Researcher: The target is an OsmC family peroxiredoxin from Planococcaceae: MKFTMKEEGYDVTTAFGTIPVNGNEETGFKPGELLVASIVVCSASVLRKVLEKMRMPADEVLVDVRSVERDEENGNRFSSIHFHLTIIGDAVKEERLEKAVEVATKNCAMIQTVKDVIDIQKTYEWQPSKKD

The starting nanobody, numbered sequentially along its chain, is: QVQLQESGGGLVQAGGSLRLSCAASGSTEIFFYSGWYRQAPGKQRELLASIFNDIVTEYADSVKDRFTISRDNAKNTVYLQINSLKPEDTAVYYCNSGPIDYSFREDDYWGQGTQVTVSS

Predicted starting complex, target first:
Amino acid sequence: MKFTMKEEGYDVTTAFGTIPVNGNEETGFKPGELLVASIVVCSASVLRKVLEKMRMPADEVLVDVRSVERDEENGNRFSSIHFHLTIIGDAVKEERLEKAVEVATKNCAMIQTVKDVIDIQKTYEWQPSKKD
Amino acid sequence: QVQLQESGGGLVQAGGSLRLSCAASGSTEIFFYSGWYRQAPGKQRELLASIFNDIVTEYADSVKDRFTISRDNAKNTVYLQINSLKPEDTAVYYCNSGPIDYSFREDDYWGQGTQVTVSS
């Protein structure tokens, strides 16, 4: 990774591309939002893979971050993150979702990295395939 | 580099049993997901059983009462016990395994297969 100092924050260059990272949401991505995004995207993407391998592929997995809490007495670190997964598809067997989510959590590297510091609360619900 | 090696196939009489083994070399993390498949001549490859960590096992309806998937993490090996074998179970049996991550790459590894032949 390569970091270029800017007037505000840094440009971060990876193999894929360059993104601006700073505290000004008009000109860059906030570090805290990138952390939350990395956790949520990892968890949802692992769940999609688990569902596919369990032969109940979802049509769609929607994600909603319900709450983010901080610990002001420890440098405003994240203390808890609650996100909700809406799993859509007729191929999904609702009675198997608890196990699928358990497998996904166990195999999500981002959740496992932060679990001893941040309380990660996942909730989920199932919906049938959308009609056109 | 991960390599998968199946063993335990062979010729067996109808009603018999075999225990197929799939041993991995390299990283043990590739056993978060493991599956057993078979392919008979002129037919499509068929998923028979899957195992996810020690949490979930799943079976195709055609084999759920006769086949059992299991794993031994200490030996880095996945097993398929195949009981009450019928001539229609004759096929090449394959294992696959790979990490479960959010990557959309096809990172699953496949063995070379082991022949199971069931005589009447």
């Amino acid at each position: 990774m390569k970091f270029t100092m800017k007037e505000e924050g840094y440009d971060v260059t990876t193999a894929f591309g360059t993104i601006p990272v700073n505290g000004n949401e008009e000109t860059g991505f906030k570090p805290g939002e990138l952390l939350v995004a990395s956790i949520v995207v990892c968890s949802a993407s692992v769940l999609r893979k688990v569902l596919e391998k369990m032969r109940m592929p979802a049509d769609e997995v929607l994600v909603d971050v319900r709450s983010v809490e901080r610990d002001e007495e420890n440098g405003n670190r994240f203390s808890s993150i609650h996100f909700h997964l809406t799993i859509i598809g007729d191929a999904v067997k609702e009675e198997r979702l608890e196990k699928a989510v358990e497998v996904a959590t166990k195999n999500c590297a981002m959740i496992q990295t932060v679990k001893d510091v941040i309380d990660i609360q996942k909730t989920y619900e199932w919906q049938p395939s959308k009609k056109d | 580099q991960v390599q998968l090696q199946e063993s335990g196939g062979g010729l067996v009489q109808a009603g018999g049993s075999l225990r197929l083994s799939c041993a991995a070399s390299g990283s043990t993390e590739i056993f978060f997901y493991s599956g057993w498949y078979r392919q008979a001549p002129g037919k499509q490859r068929e998923l028979l059983a899957s195992i996810f960590n020690d949490i979930v096992t799943e079976y195709a309806d055609s084999v759920k009462d006769r086949f059992t998937i299991s794993r031994d993490n200490a030996k880095n090996t996945v097993y398929l016990q195949i009981n009450s074998l019928k001539p229609e179970d004759t096929a090449v049996y394959y294992c696959n395994s790979g990490p479960i991550d959010y990557s959309f790459r096809e990172d699953d590894y496949w063995g070379q297969g082991t022949q199971v032949t069931v005589s009447s």

Modeller: Every structure and binding effect discussed here is computed rather than measured.

Researcher: Would Y33R with I55L bind any differently from the starting design?

Modeller: Yes, more weakly, by prediction. Originally, Tyr33 in CDR1 rests against target Lys53, and Ile55 in CDR2 against target Glu102, Val103 and Lys106. The mutant cannot be placed reliably, so repulsion between the new arginine and target Lys53 is only a guess. The starting design remains the running best.

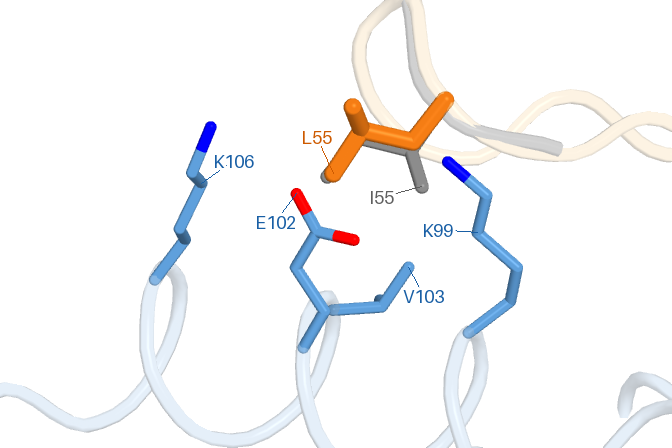
I55L is shown with target Lys99, Glu102, Val103 and Lys106, with the old side chain gray, the new one orange and target residues blue. The close-ups each come from a single predicted structure, whose polar contacts are dashed; the text goes by what most predictions agree on, which may be fewer bonds.

Researcher: Is the CDR3 mutant with G98A and Y102A stronger or weaker than the running best?

Modeller: Stronger, as modelled, and both substitutions are kept. Ala102 gives up the tyrosine's contacts with target Cys42 and Ser45, while Ala98 now grazes target Lys53. Binder Phe32 gains target Val50, and binder Phe104 gains target Ser45. Losing a bulky ring and a flexible glycine may let the loops settle better.

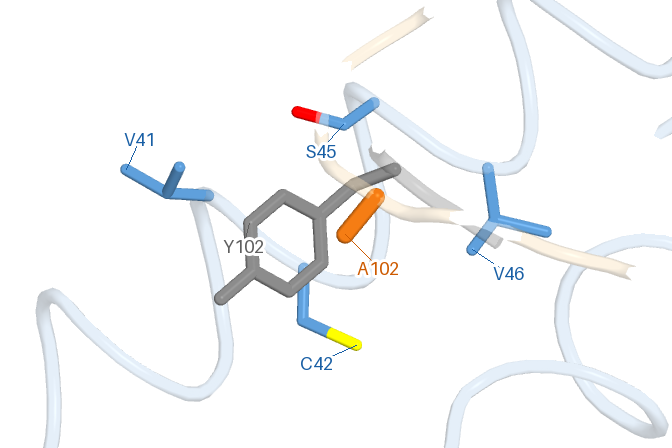
Y102A is shown with target Val41, Cys42, Ser45 and Val46.

Researcher: Characterise the effect of A102R with R105N, also in CDR3.

Modeller: Neutral: predicted binding is about the same, so neither is kept. Arg102, like the alanine, finds no lasting partner. Binder Arg105's backbone hydrogen bond to target Lys49 disappears, but binder Glu106 makes one instead, which may compensate.

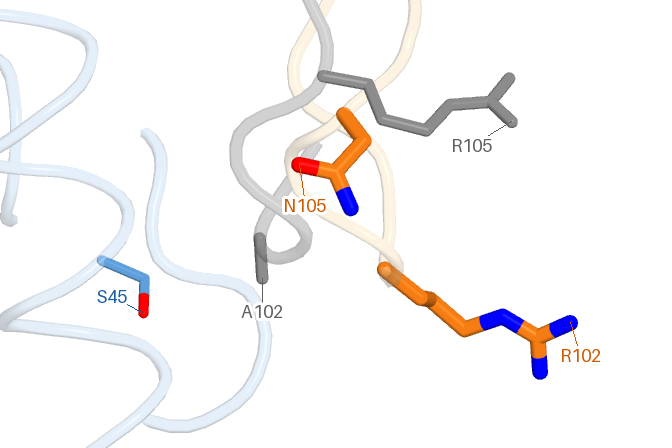
R105N and A102R are shown with target Ser45.

Researcher: Do F52Y, N53M and D54N in CDR2, plus F104K in CDR3, make a stronger binder?

Modeller: No, it is predicted to be far weaker and is dropped. In the running best, Phe52 lies against target Lys53, Met54 and Val103, Asn53 hydrogen-bonds to target Asn107, Asp54 brushes target Lys106, and Phe104 meets target Ser45. No dependable pose emerges for the mutant. Methionine's side chain cannot replace that hydrogen bond, and both phenylalanine sites become more polar, so several causes are plausible.

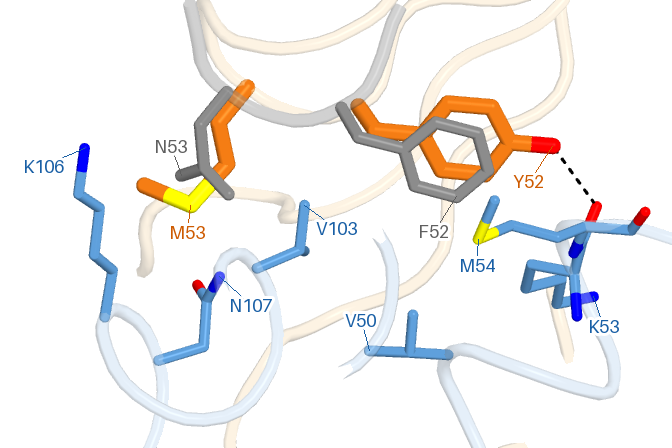
F52Y and N53M are shown with target Val50, Lys53, Met54, Val103, Lys106 and Asn107.

Researcher: Would T57S in CDR2, with P99L and S103N in CDR3, change binding?

Modeller: Yes, predicted binding is far stronger, making this the running best. None of the new residues holds a steady target contact, and binder Pro99's backbone hydrogen bond to target Lys49 is lost. Elsewhere, binder Phe104 reaches target Val41, and binder Glu106 forms a salt bridge with target Lys53. Removing proline may let CDR3 rearrange, though no substitution is tested alone.

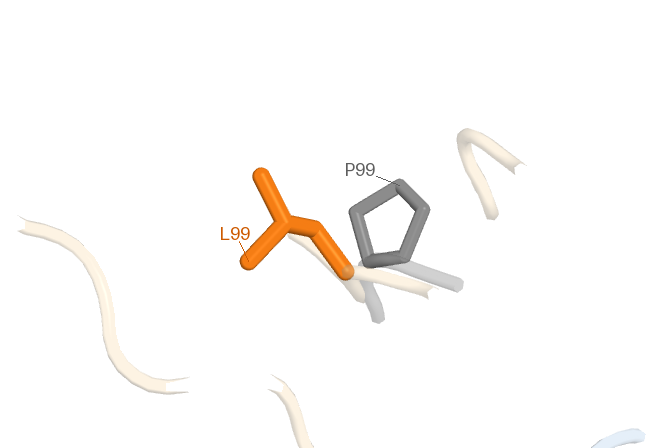
P99L is shown, with no target residue near enough to draw.

Researcher: Is the CDR3 mutant with N96Y, A98E and F104L stronger or weaker?

Modeller: Far weaker in the prediction, so it is discarded. Tyr96 only grazes target Lys53, as the asparagine does. Glu98 gains salt bridges to target Lys49 and Lys53, but binder Glu106 shifts its bridge from Lys53 to Lys49. Leu104 loses target Val41, binder Ile100 loses target Asn107, and framework Leu47 loses target Arg55. The new charge pairs apparently fail to offset the disturbed packing.

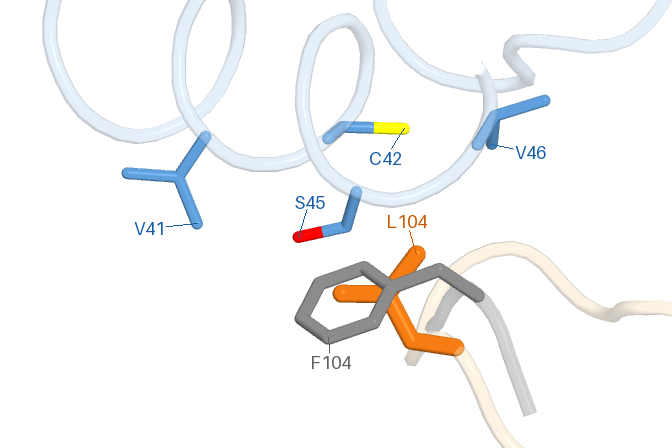
F104L is shown with target Val41, Cys42, Ser45 and Val46.

Researcher: Characterise I30E in CDR1 together with R105N, E106V and D107Y in CDR3.

Modeller: Favourable: computed binding improves, and all are carried forward. Glu30 makes a new, faint contact with target Lys106. Val106 still leans on target Lys49 but gives up the salt bridge to target Lys53, while binder positions 105 and 107 have no stable contact before or after. These contacts do not explain the gain well.

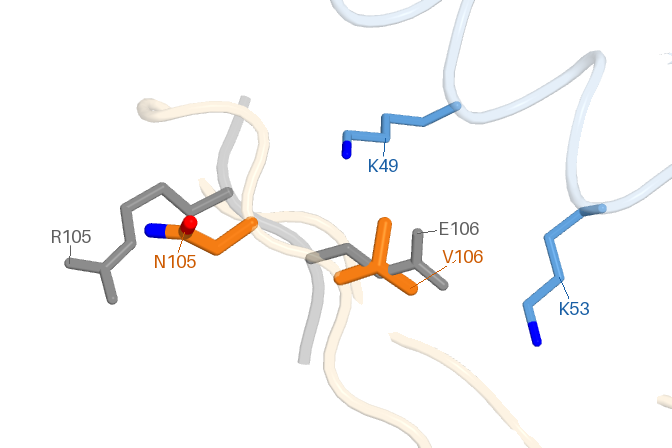
E106V and R105N are shown with target Lys49 and Lys53.

Researcher: Do F52D and E58I in CDR2, with N96Q and F104W in CDR3, give a stronger binder?

Modeller: No, weaker by prediction, so the running best stands. Asp52 keeps target Val103 but loses Lys53 and Met54, and Ile58 replaces the salt bridge to target Arg96 with simple packing. Position 96 still skims target Lys53, Trp104 adds target Val46, and binder Ile55 adds target Lys99. A short, charged aspartate probably suits the phenylalanine's largely nonpolar site poorly, although the other substitutions may contribute.

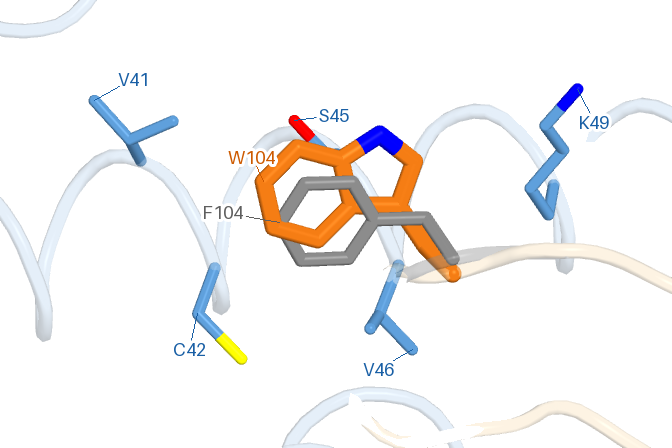
F104W is shown with target Val41, Cys42, Ser45, Val46 and Lys49.

Researcher: Would T28S and E29Q in CDR1, with S57T in CDR2, bind any differently?

Modeller: No, essentially no differently, as modelled, and they are not adopted. None of these positions engages the target steadily in either form. Restoring Thr57 without evident cost suggests that the earlier large gain owes more to P99L, S103N or both.

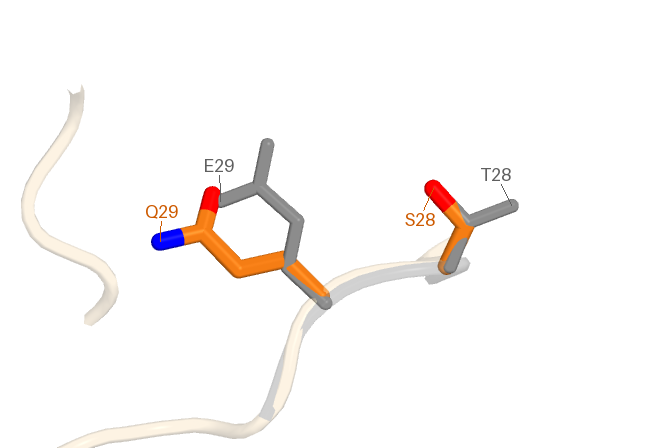
T28S and E29Q are shown, with no target residue close enough to include.

Researcher: Is the CDR2 mutant with I55Y and V56E stronger or weaker?

Modeller: Weaker, the prediction says, and it is set aside. Tyr55 trades the isoleucine's contacts with target Glu102, Val103 and Lys106 for target Lys99, which binder position 56 releases. Binder Phe32 loses target Val50 to binder Phe52, and binder Ile100 loses target Asn107. Despite new contacts from binder Ser57 and Glu58 to target Arg96, the interface seems to shift unfavourably, perhaps to accommodate the ring.

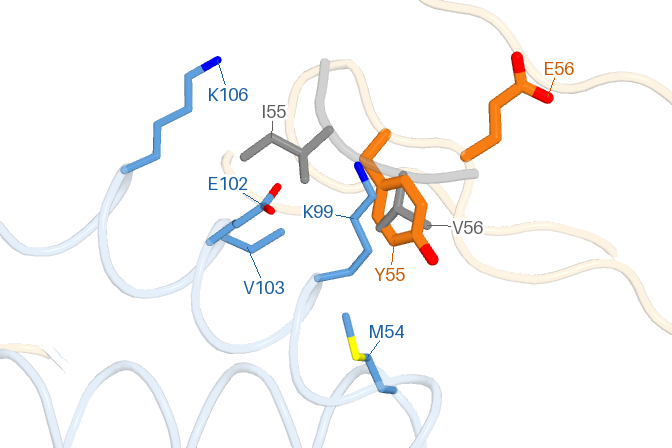
I55Y and V56E are shown with target Met54, Lys99, Glu102, Val103 and Lys106.

Researcher: Characterise V56A and E58L in CDR2, with A102S and N103D in CDR3.

Modeller: Neutral: expected binding is essentially unaltered, and the running best stays. Ala56 retains target Lys99, which binder Ile55 now also meets. Leu58 exchanges the salt bridge for packing against target Met54 and Arg96, possibly an even trade. Position 102 still brushes target Ala109, and binder position 103 remains unengaged.

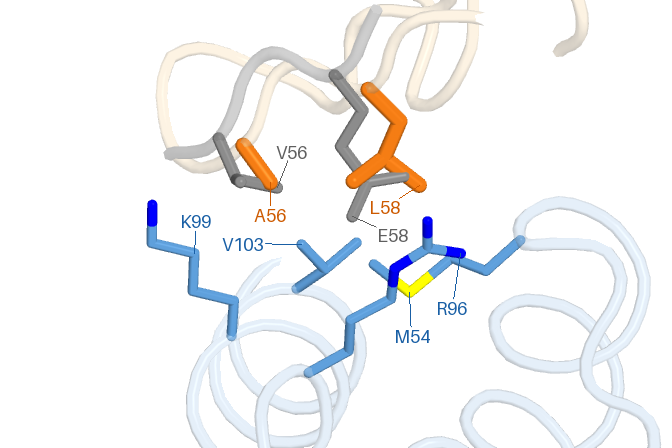
V56A and E58L are shown with target Met54, Arg96, Lys99 and Val103.

Researcher: Do N53Q and E58P in CDR2, with N96Y and I100Y in CDR3, strengthen binding?

Modeller: No, predicted binding is far weaker, and none is kept. In the running best, Asn53 hydrogen-bonds to target Asn107, Glu58 pairs with target Arg96, Asn96 grazes target Lys53, and Ile100 nestles among target Val46, Lys49 and Asn107. The mutant's placement is uncertain. Larger side chains might crowd target Asn107, or proline might distort the binder's backbone.

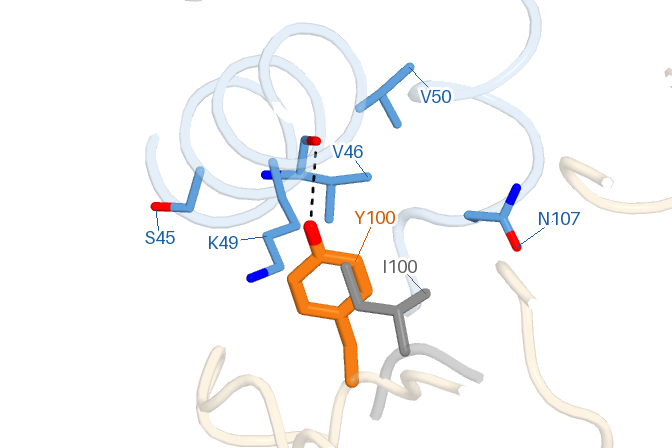
I100Y is shown with target Ser45, Val46, Lys49, Val50 and Asn107.

Researcher: Would F32Q in CDR1, with A98D, I100L and F104W in CDR3, change binding?

Modeller: Yes, it is computed to be far weaker, so these are dropped too. The substitutions remove Phe32's ring from target Val50, Lys53 and Asn107, put a charge where Ala98 skims target Lys53, and reshape the side chains covering the target helix from Val41 to Lys49. Lost hydrophobic fit is plausible, but there is no trustworthy pose to confirm it.

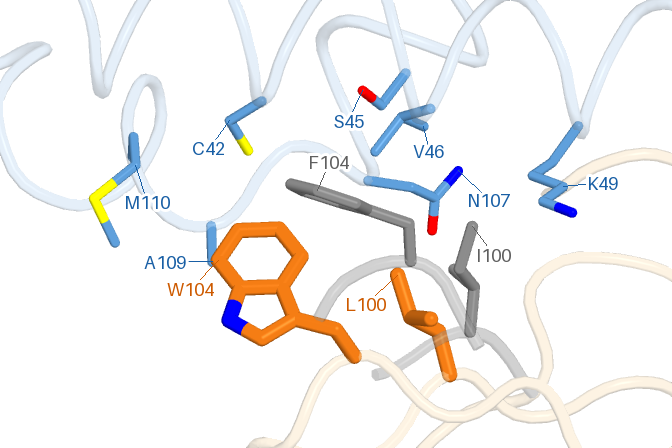
F104W and I100L, laid onto the earlier design's pose, are shown with target Cys42, Ser45, Val46, Lys49, Asn107, Ala109 and Met110.

Researcher: Is the mutant with V56D in CDR2 and F104V in CDR3 stronger or weaker?

Modeller: Neither: it is predicted to be about on par and is not adopted. Asp56 keeps target Lys99 and adds a salt bridge to target Arg96. Val104 holds target Cys42 and Ser45 while swapping Val41 for Val46. Either a smaller hydrophobic residue suffices there, or the new bridge masks its cost.

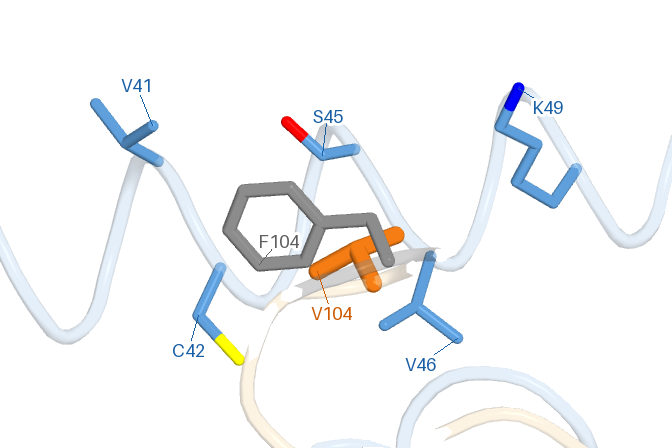
F104V is shown with target Val41, Cys42, Ser45, Val46 and Lys49.

Researcher: Does F52L in CDR2, with I100R, V106F and D108W in CDR3, make a stronger binder?

Modeller: No, far weaker as modelled, leaving the running best unchanged. The binder gives up Phe52's ring beside target Met54 and Asp108's salt bridge to target Lys53. Positions 100 and 106, both previously against target Lys49, acquire a positive charge and extra bulk respectively. Any of these could hurt, and the mutant's contacts cannot be assigned reliably.

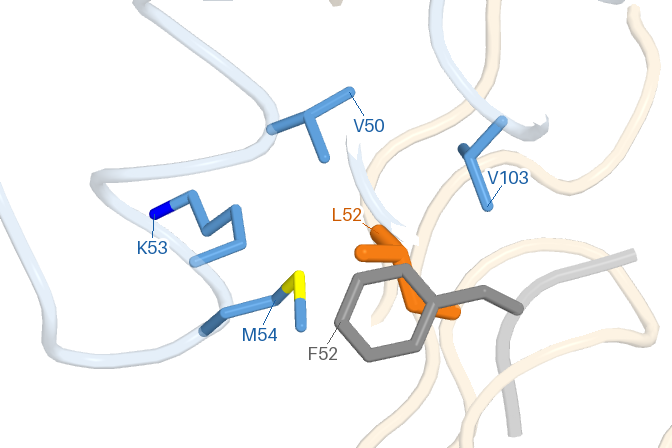
F52L is shown with target Val50, Lys53, Met54 and Val103.

Researcher: Which design is best overall?

Modeller: The one carrying I30E, T57S, G98A, P99L, Y102A, S103N, R105N, E106V and D107Y. It has a confidently modelled interface and is predicted to bind far better than the start: QVQLQESGGGLVQAGGSLRLSCAASGSTEEFFYSGWYRQAPGKQRELLASIFNDIVSEYADSVKDRFTISRDNAKNTVYLQINSLKPEDTAVYYCNSALIDANFNVYDYWGQGTQVTVSS

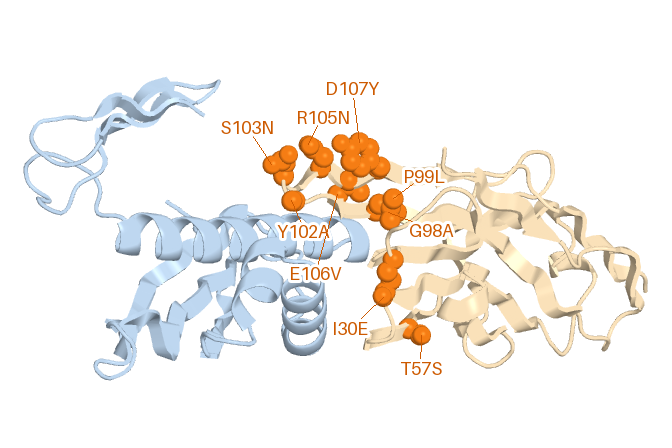
The final complex shows the target in pale blue, the binder in pale orange and side chains differing from the start as orange spheres.

Researcher: What does this target want from a binder?

Modeller: The predictions favour hydrophobic side chains against its helices: binder Phe32 on target Val50, Phe52 on target Met54 and Val103, Ile55 on target Val103, Ile100 on target Val46, and Phe104 on target Val41 and Cys42. Around these, binder Asn53 hydrogen-bonds to target Asn107, while binder Tyr33 and the acidic Asp108 engage target Lys53. Binder positions 56 and 58 accept some acidic or nonpolar alternatives, and 104 accepts valine alongside Asp56.

They also favour CDR3 combinations that include alanines at 98 and 102 and leucine at 99, which seem to help neighbouring residues make contact. They disfavour combinations replacing binder Phe32, Tyr33, Phe52, Asn53, Ile55 or Ile100, or putting an acid at 98, although none of those changes is isolated. Avoid trading broad packing for extra salt bridges.